# Changes at the interface of a nanobody with an AMP-dependent synthetase/ligase domain-containing protein

The target was an AMP-dependent synthetase/ligase domain-containing protein from Prosthecomicrobium hirschii.

Target sequence: MAFVQSDLDALDAAMRGGVKSLRTADGKTIEYQSVSDYQRLRAMMLDDIAAASPARVSRSLVVGHDRG

Starting nanobody, numbered sequentially along the chain: QVQLVESGGGSVQAGGSLRLSCAASGSSLSDYGVGWFRQAPGKEREGVAALLPKINLKYYANSVKGRFTVSLDNAKNTVYLQMNSLKPEDTALYYCAADRKQSSEALEPDDYAYWGQGTQVTVSA

Folding the sequences together gives this model.
Amino acid sequence: MAFVQSDLDALDAAMRGGVKSLRTADGKTIEYQSVSDYQRLRAMMLDDIAAASPARVSRSLVVGHDRG
Amino acid sequence: QVQLVESGGGSVQAGGSLRLSCAASGSSLSDYGVGWFRQAPGKEREGVAALLPKINLKYYANSVKGRFTVSLDNAKNTVYLQMNSLKPEDTALYYCAADRKQSSEALEPDDYAYWGQGTQVTVSA
Repeated sequence: MAFVQSDLDALDAAMRGGVKSLRTADGKTIEYQSVSDYQRLRAMMLDDIAAASPARVSRSLVVGHDRG
Repeated sequence: QVQLVESGGGSVQAGGSLRLSCAASGSSLSDYGVGWFRQAPGKEREGVAALLPKINLKYYANSVKGRFTVSLDNAKNTVYLQMNSLKPEDTALYYCAADRKQSSEALEPDDYAYWGQGTQVTVSA
């Protein structure tokens, strides 16, 4: 399951609290080791959230039946 | 492109420990996301733990958090699953899988291209 806004909120809360793990909405635990790893994980979450946004349309969803 | 061979399975009493190994050849596992999966008879394959080395993340299913630890030894090109405090419900065929994408879906079997043949773990009450 792709990351959702509550996962991002949990990650940011974990970082503020000095905790190197979070529980995702789908019930998994993710562990990171460094601030740079936190930043990479956060970027992954933002990408997933953006891909689900109404303001962004996937090209594969729009054109998926036409094959040459 | 990468071949995976699991080992370390066996029979153990509840409360015991086992360490599974997943040795890779053909490519360095540091370029791959690596996951451990398990399948008990009559059940669907489920993600247990995963390691995304490029971004240094570890994923654990809730049922194994605190009991299992995944790790990578780059020098041996081998991923380990240390399984502690084993329970009868952990009995399953355990698979190692790898994929070049290191995605947010690290415990989803459909995201993995390369698979080992599995190693049996049996935990008696």

All structures and outcomes described here were computed, and none was confirmed by experiment.

## CDR2 and CDR3 against the target's helical and strand residues

The first design made the change I55N in CDR2, where the isoleucine lay against the target's helical residues R40 and M44. The result was a far better predicted binder than the start. N55 stayed against M44 but left R40, while the binder's Y59 gained contact with target K28 and its E105 with target A2. A small polar side chain may have let the loops settle more favorably. I55N was carried forward.

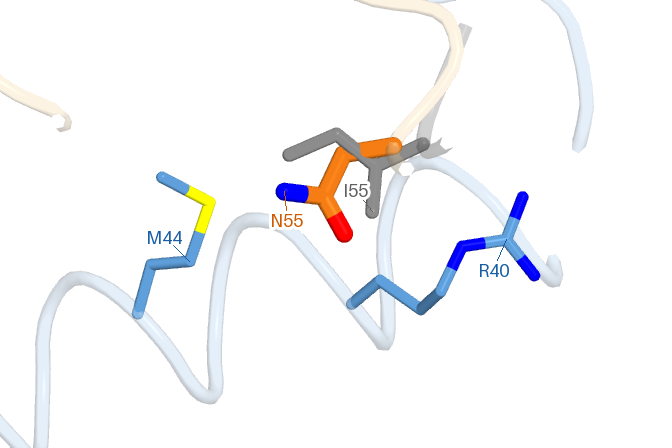
Binder change I55N beside target R40 and M44, with the old side chain in gray, the new one in orange and target residues in blue. Dashes in these pictures mark polar contacts in a single prediction; the discussion ignores those that don't recur across predictions.

The next design combined L52T in CDR2 with E108Y in CDR3. L52 had only grazed target M44, and E108 target M1. This was a far poorer predicted binder than the best design so far. T52 made no lasting contact and Y108 formed a hydrogen bond to target D26, but the binder lost the hydrogen bond from S104 to target D48 and the contact of E105 with target A2. CDR3 may have been displaced, though neither change could be blamed alone.

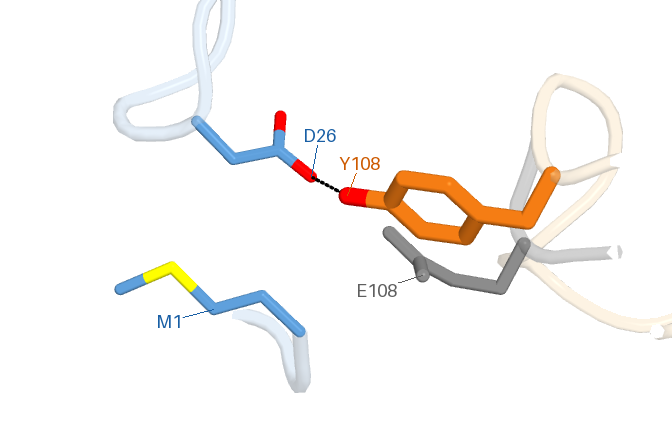
Binder change E108Y with target M1 and D26.

N56T and L107F were then made together. N56 had rested on target D37 and hydrogen-bonded to it, while L107 lay against target K28. The pair gave a much poorer predicted binder. T56 kept the hydrogen bond without the close packing, and F107 still met K28. Either the branched threonine or the bulkier ring could have fitted less well.

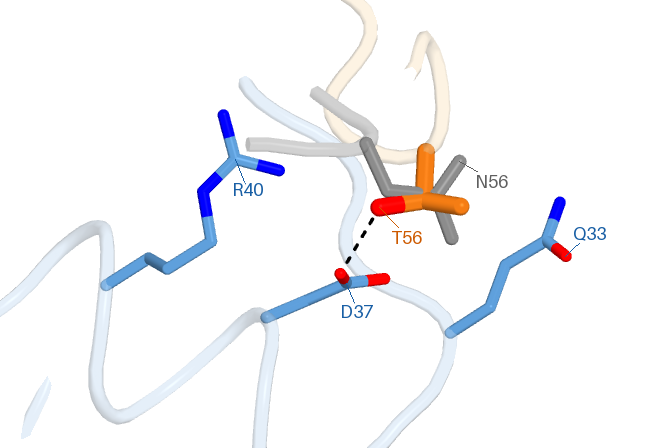
Binder change N56T with target Q33, D37 and R40.

## CDR3 and the target's N terminus

E105R replaced a binder glutamate that lay against target M1 and A2 and hydrogen-bonded to the M1 backbone. The design was a poorer predicted binder. Arginine only brushed those residues, the hydrogen bond disappeared, and binder Y59 lost contact with target K28. A carboxylate can accept hydrogen bonds from backbone nitrogen, which arginine's side chain cannot, and this probably mattered.

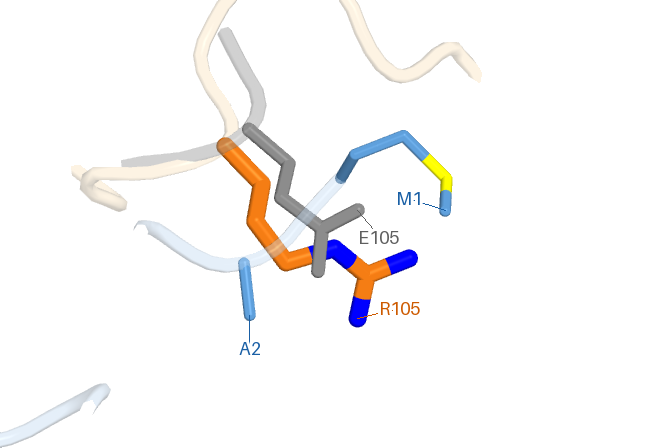
Binder change E105R with target M1 and A2.

E105Y put an aromatic ring in place of the same glutamate at target M1 and A2. A far poorer predicted binder resulted. Tyrosine still lay against both residues but made no bond to the backbone, and binder E108 now sat near the like-charged target D26. Covering the N terminus was apparently no substitute for bonding to it.

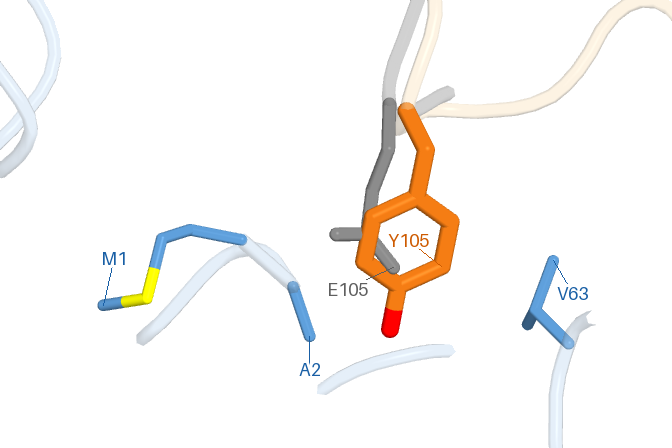
Binder change E105Y with target M1, A2 and V63, the old binder superimposed on the new pose.

E108I exchanged the binder glutamate that grazed target M1 for a hydrophobic residue. It made the nanobody a poorer predicted binder. I108 touched M1 just as lightly, and binder N62 gained packing against target R23, so the contacts did not explain the decline.

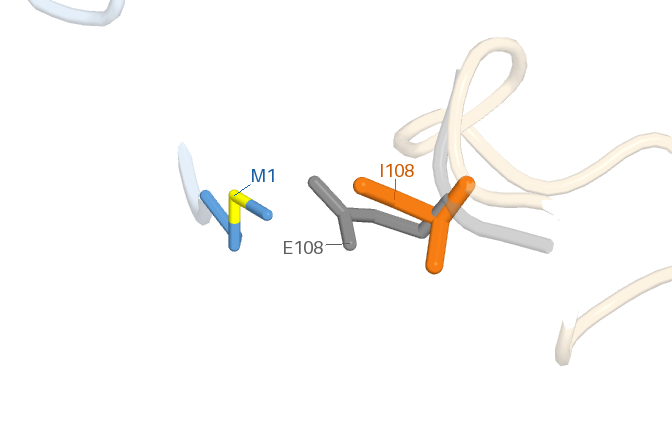
Binder change E108I with target M1.

## CDR2 and CDR3 around target F3 and M44

One design paired N55D with Y59K in CDR2. N55 had contacted target M44, and Y59 had spanned target F3, K28 and I30. It was a far poorer predicted binder, and its pose was too uncertain for contacts to be assigned. Aspartate might have been repelled by target D37, or lysine by target K28, but these remained conjectures about changes made together.

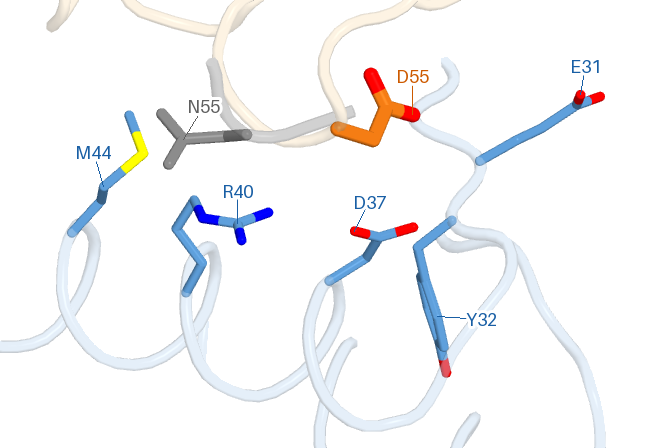
Binder change N55D with target E31, Y32, D37, R40 and M44.

E105V shortened the CDR3 side chain that bonded to target M1 and lay against A2. The outcome was a much poorer predicted binder. Valine scarcely reached M1, and binder Y59 again lost target K28. Arginine, tyrosine and valine had all forfeited the backbone hydrogen bond, suggesting that the position needed glutamate's combination of reach and acceptor chemistry.

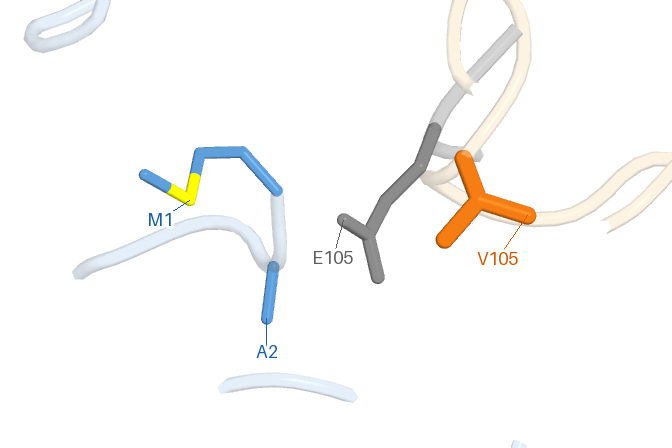
Binder change E105V with target M1 and A2.

Y59T removed the binder's aromatic ring from target F3, K28 and I30. Compared with the best design so far, this was a far poorer predicted binder. Threonine retained K28 and I30 but no longer reached F3. The broad ring had probably filled this largely nonpolar patch in a way that a short side chain could not.

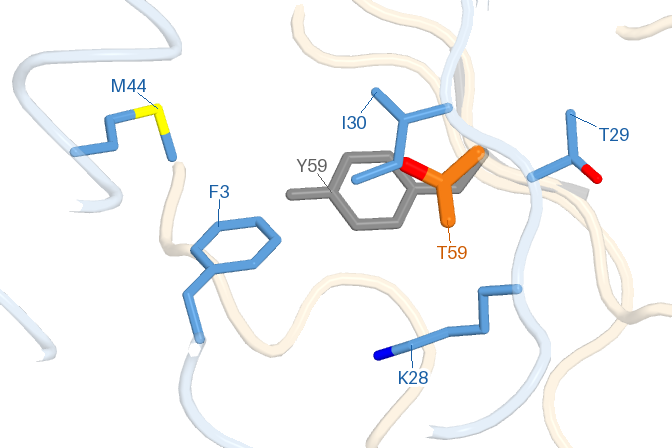
Binder change Y59T with target F3, K28, T29, I30 and M44.

S104K lengthened a CDR3 serine that lay against target F3 and hydrogen-bonded to target D48. The change produced a poorer predicted binder. Lysine kept F3, reached M44 and formed a salt bridge with D48, but the neighboring binder E105 lost target A2 and came near the like-charged target D26. The long side chain seemed to gain its contacts at its neighbor's expense.

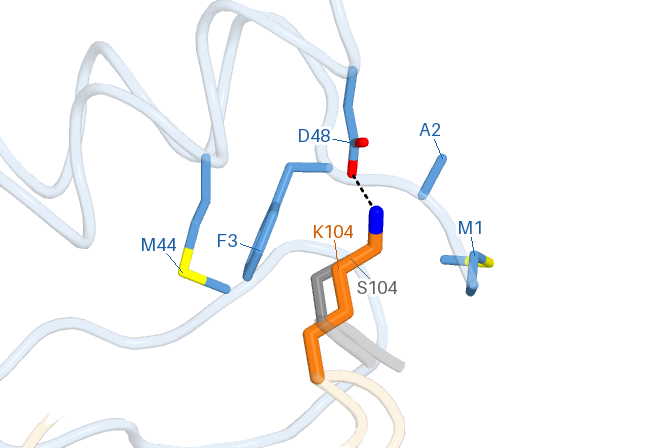
Binder change S104K with target M1, A2, F3, M44 and D48.

Q102E altered a CDR3 glutamine that had no consistent contact with the target. This design was a better predicted binder. E102 made only glancing contact with target M44, too little to explain the gain, although an effect on loop shape or overall charge was possible. Q102E joined I55N in the best design so far.

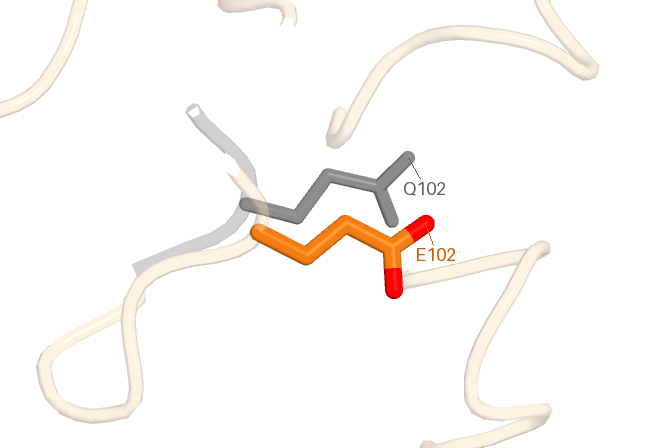
Binder change Q102E, with no target residue close enough to be drawn.

## CDR2 along the target's strand

Y59N placed a small amide where the binder's tyrosine met target F3, K28 and I30. The nanobody became a far poorer predicted binder. Asparagine retained only K28, and although binder S104 gained a backbone hydrogen bond to that residue, binder E105 lost target A2. As with threonine, the likely cause was the missing aromatic surface.

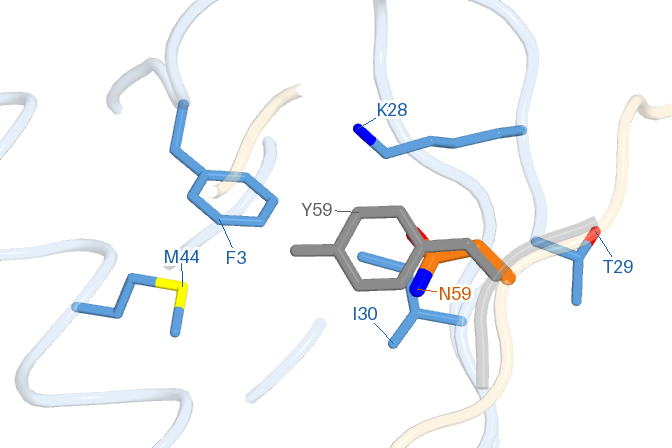
Binder change Y59N with target F3, K28, T29, I30 and M44.

K58R in CDR2 was combined with E108R in CDR3. K58 had bonded backbone to backbone with target E31, whereas E108 by then had no lasting target contact. Together they gave a better predicted binder. R58 preserved the backbone bond and R108 stayed clear of the target, so the contacts offered no explanation. The added positive charge may have suited nearby acidic target residues such as D26 and E31, but neither change could be credited separately. Both were carried forward.

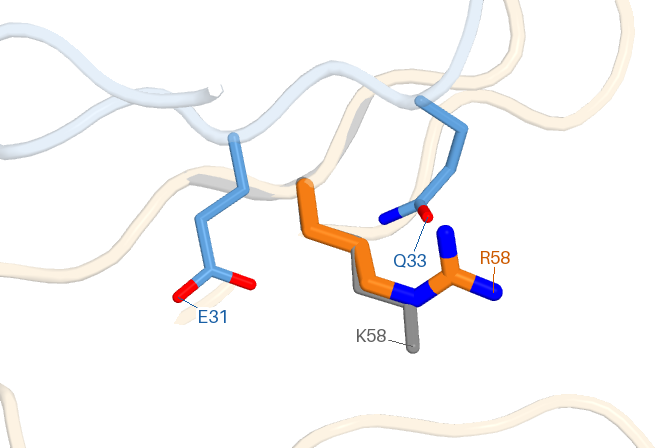
Binder change K58R with target E31 and Q33.

## Positions in CDR1, CDR3 and CDR2

The binder changes S28L in CDR1 and D111N in CDR3 were introduced together, at positions without consistent target contact. The design was an essentially equivalent predicted binder. Neither new residue engaged the target, and the pair was not kept.

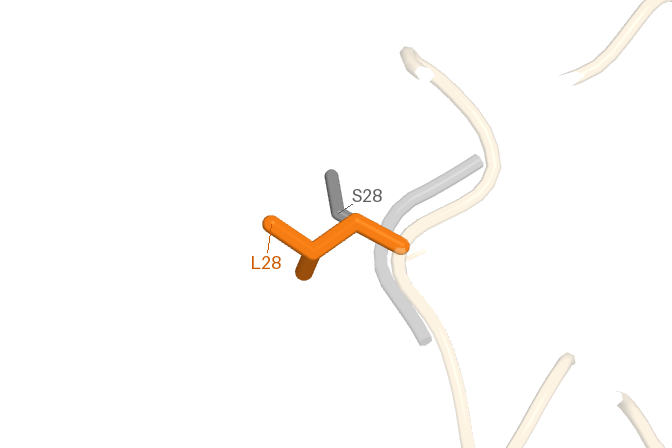
Binder change S28L from the paired design, with no target residue close enough to be drawn.

D111N alone neutralized the binder aspartate that lay away from the target. It yielded neither a better nor a poorer predicted binder. N111 also stayed clear of the target. The framework residue N62 lost its hydrogen bonds to target T29 and the G27 backbone, which suggested that these bonds were not essential.

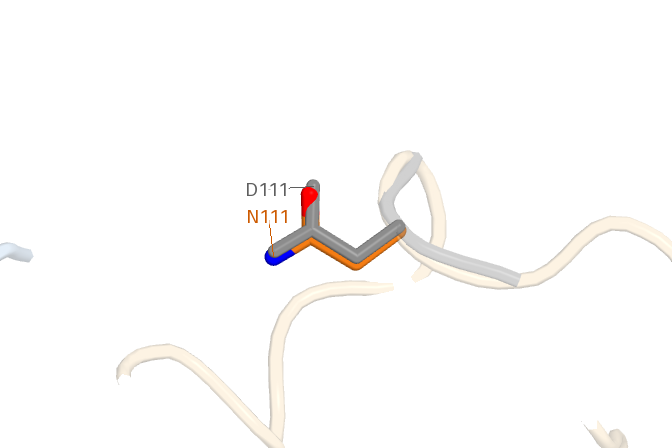
Binder change D111N, with no target residue close enough to be drawn.

S28L alone enlarged the binder's CDR1 serine, which had not engaged the target. Again the result was a comparable predicted binder. Leucine found no partner, presumably because the position lay outside the interface. Neither single change was retained.

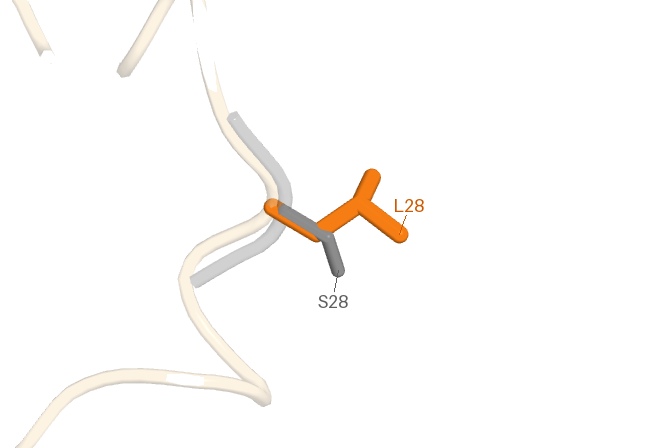
Binder change S28L on its own, with no target residue close enough to be drawn.

L57I substituted an isomer for the CDR2 leucine nestled among target I30, Y32 and L41. It was a far poorer predicted binder. Isoleucine kept only L41, and binder N62 lost its hydrogen bonds to target G27 and T29. Because those bonds had been lost without penalty in D111N, the likelier cause was that branching nearer the backbone spoiled the hydrophobic fit.

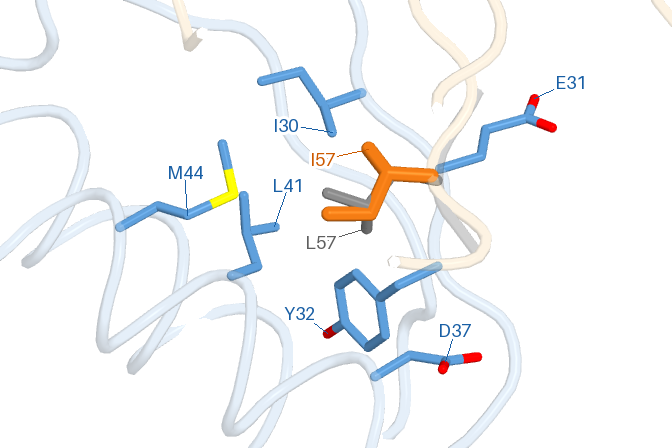
Binder change L57I with target I30, E31, Y32, D37, L41 and M44.

## What the predictions favored at this target

The best design overall carried I55N, K58R, Q102E and E108R. It was a far better predicted binder than the start, and its interface was modelled with confidence.

Final sequence: QVQLVESGGGSVQAGGSLRLSCAASGSSLSDYGVGWFRQAPGKEREGVAALLPKNNLRYYANSVKGRFTVSLDNAKNTVYLQMNSLKPEDTALYYCAADRKESSEALRPDDYAYWGQGTQVTVSA

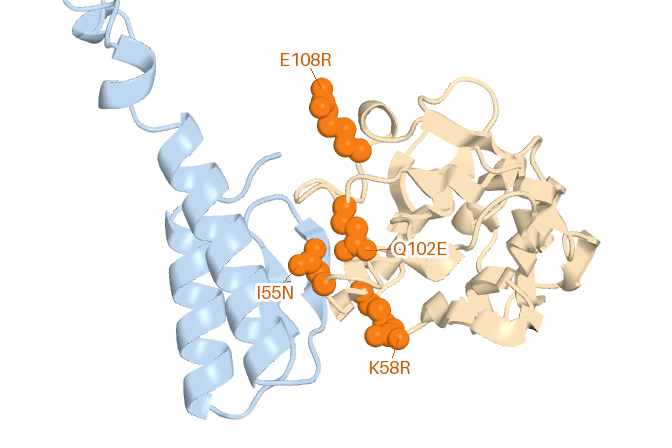
The final complex, with the target in pale blue, the binder in pale orange and the side chains that differ from the start as orange spheres.

The predictions favored a binder that paired with the target's strand through backbone hydrogen bonds, from R58 to target E31 and from Y60 to target T29, with framework N62 and K65 alongside. Side-chain shape mattered next to this pairing: leucine at 57 for target I30, Y32 and L41, and tyrosine at 59 for target K28 and I30. Asparagine was preferred to isoleucine at 55, and N56 supplied a hydrogen bond to target D37.

In CDR3, the predictions favored a small hydrogen-bonding serine at 104 for target F3 and D48, and glutamate at 105 for the backbone of target M1 and A2, with L107 resting on target K28. At the periphery they favored glutamate at 102 and the arginine pair at 58 and 108, for reasons the contacts left open. They disfavored isoleucine at 57 or 108, small polar residues at 59, lysine at 104, and replacements at 105 that gave up the bond to the target's N-terminal backbone.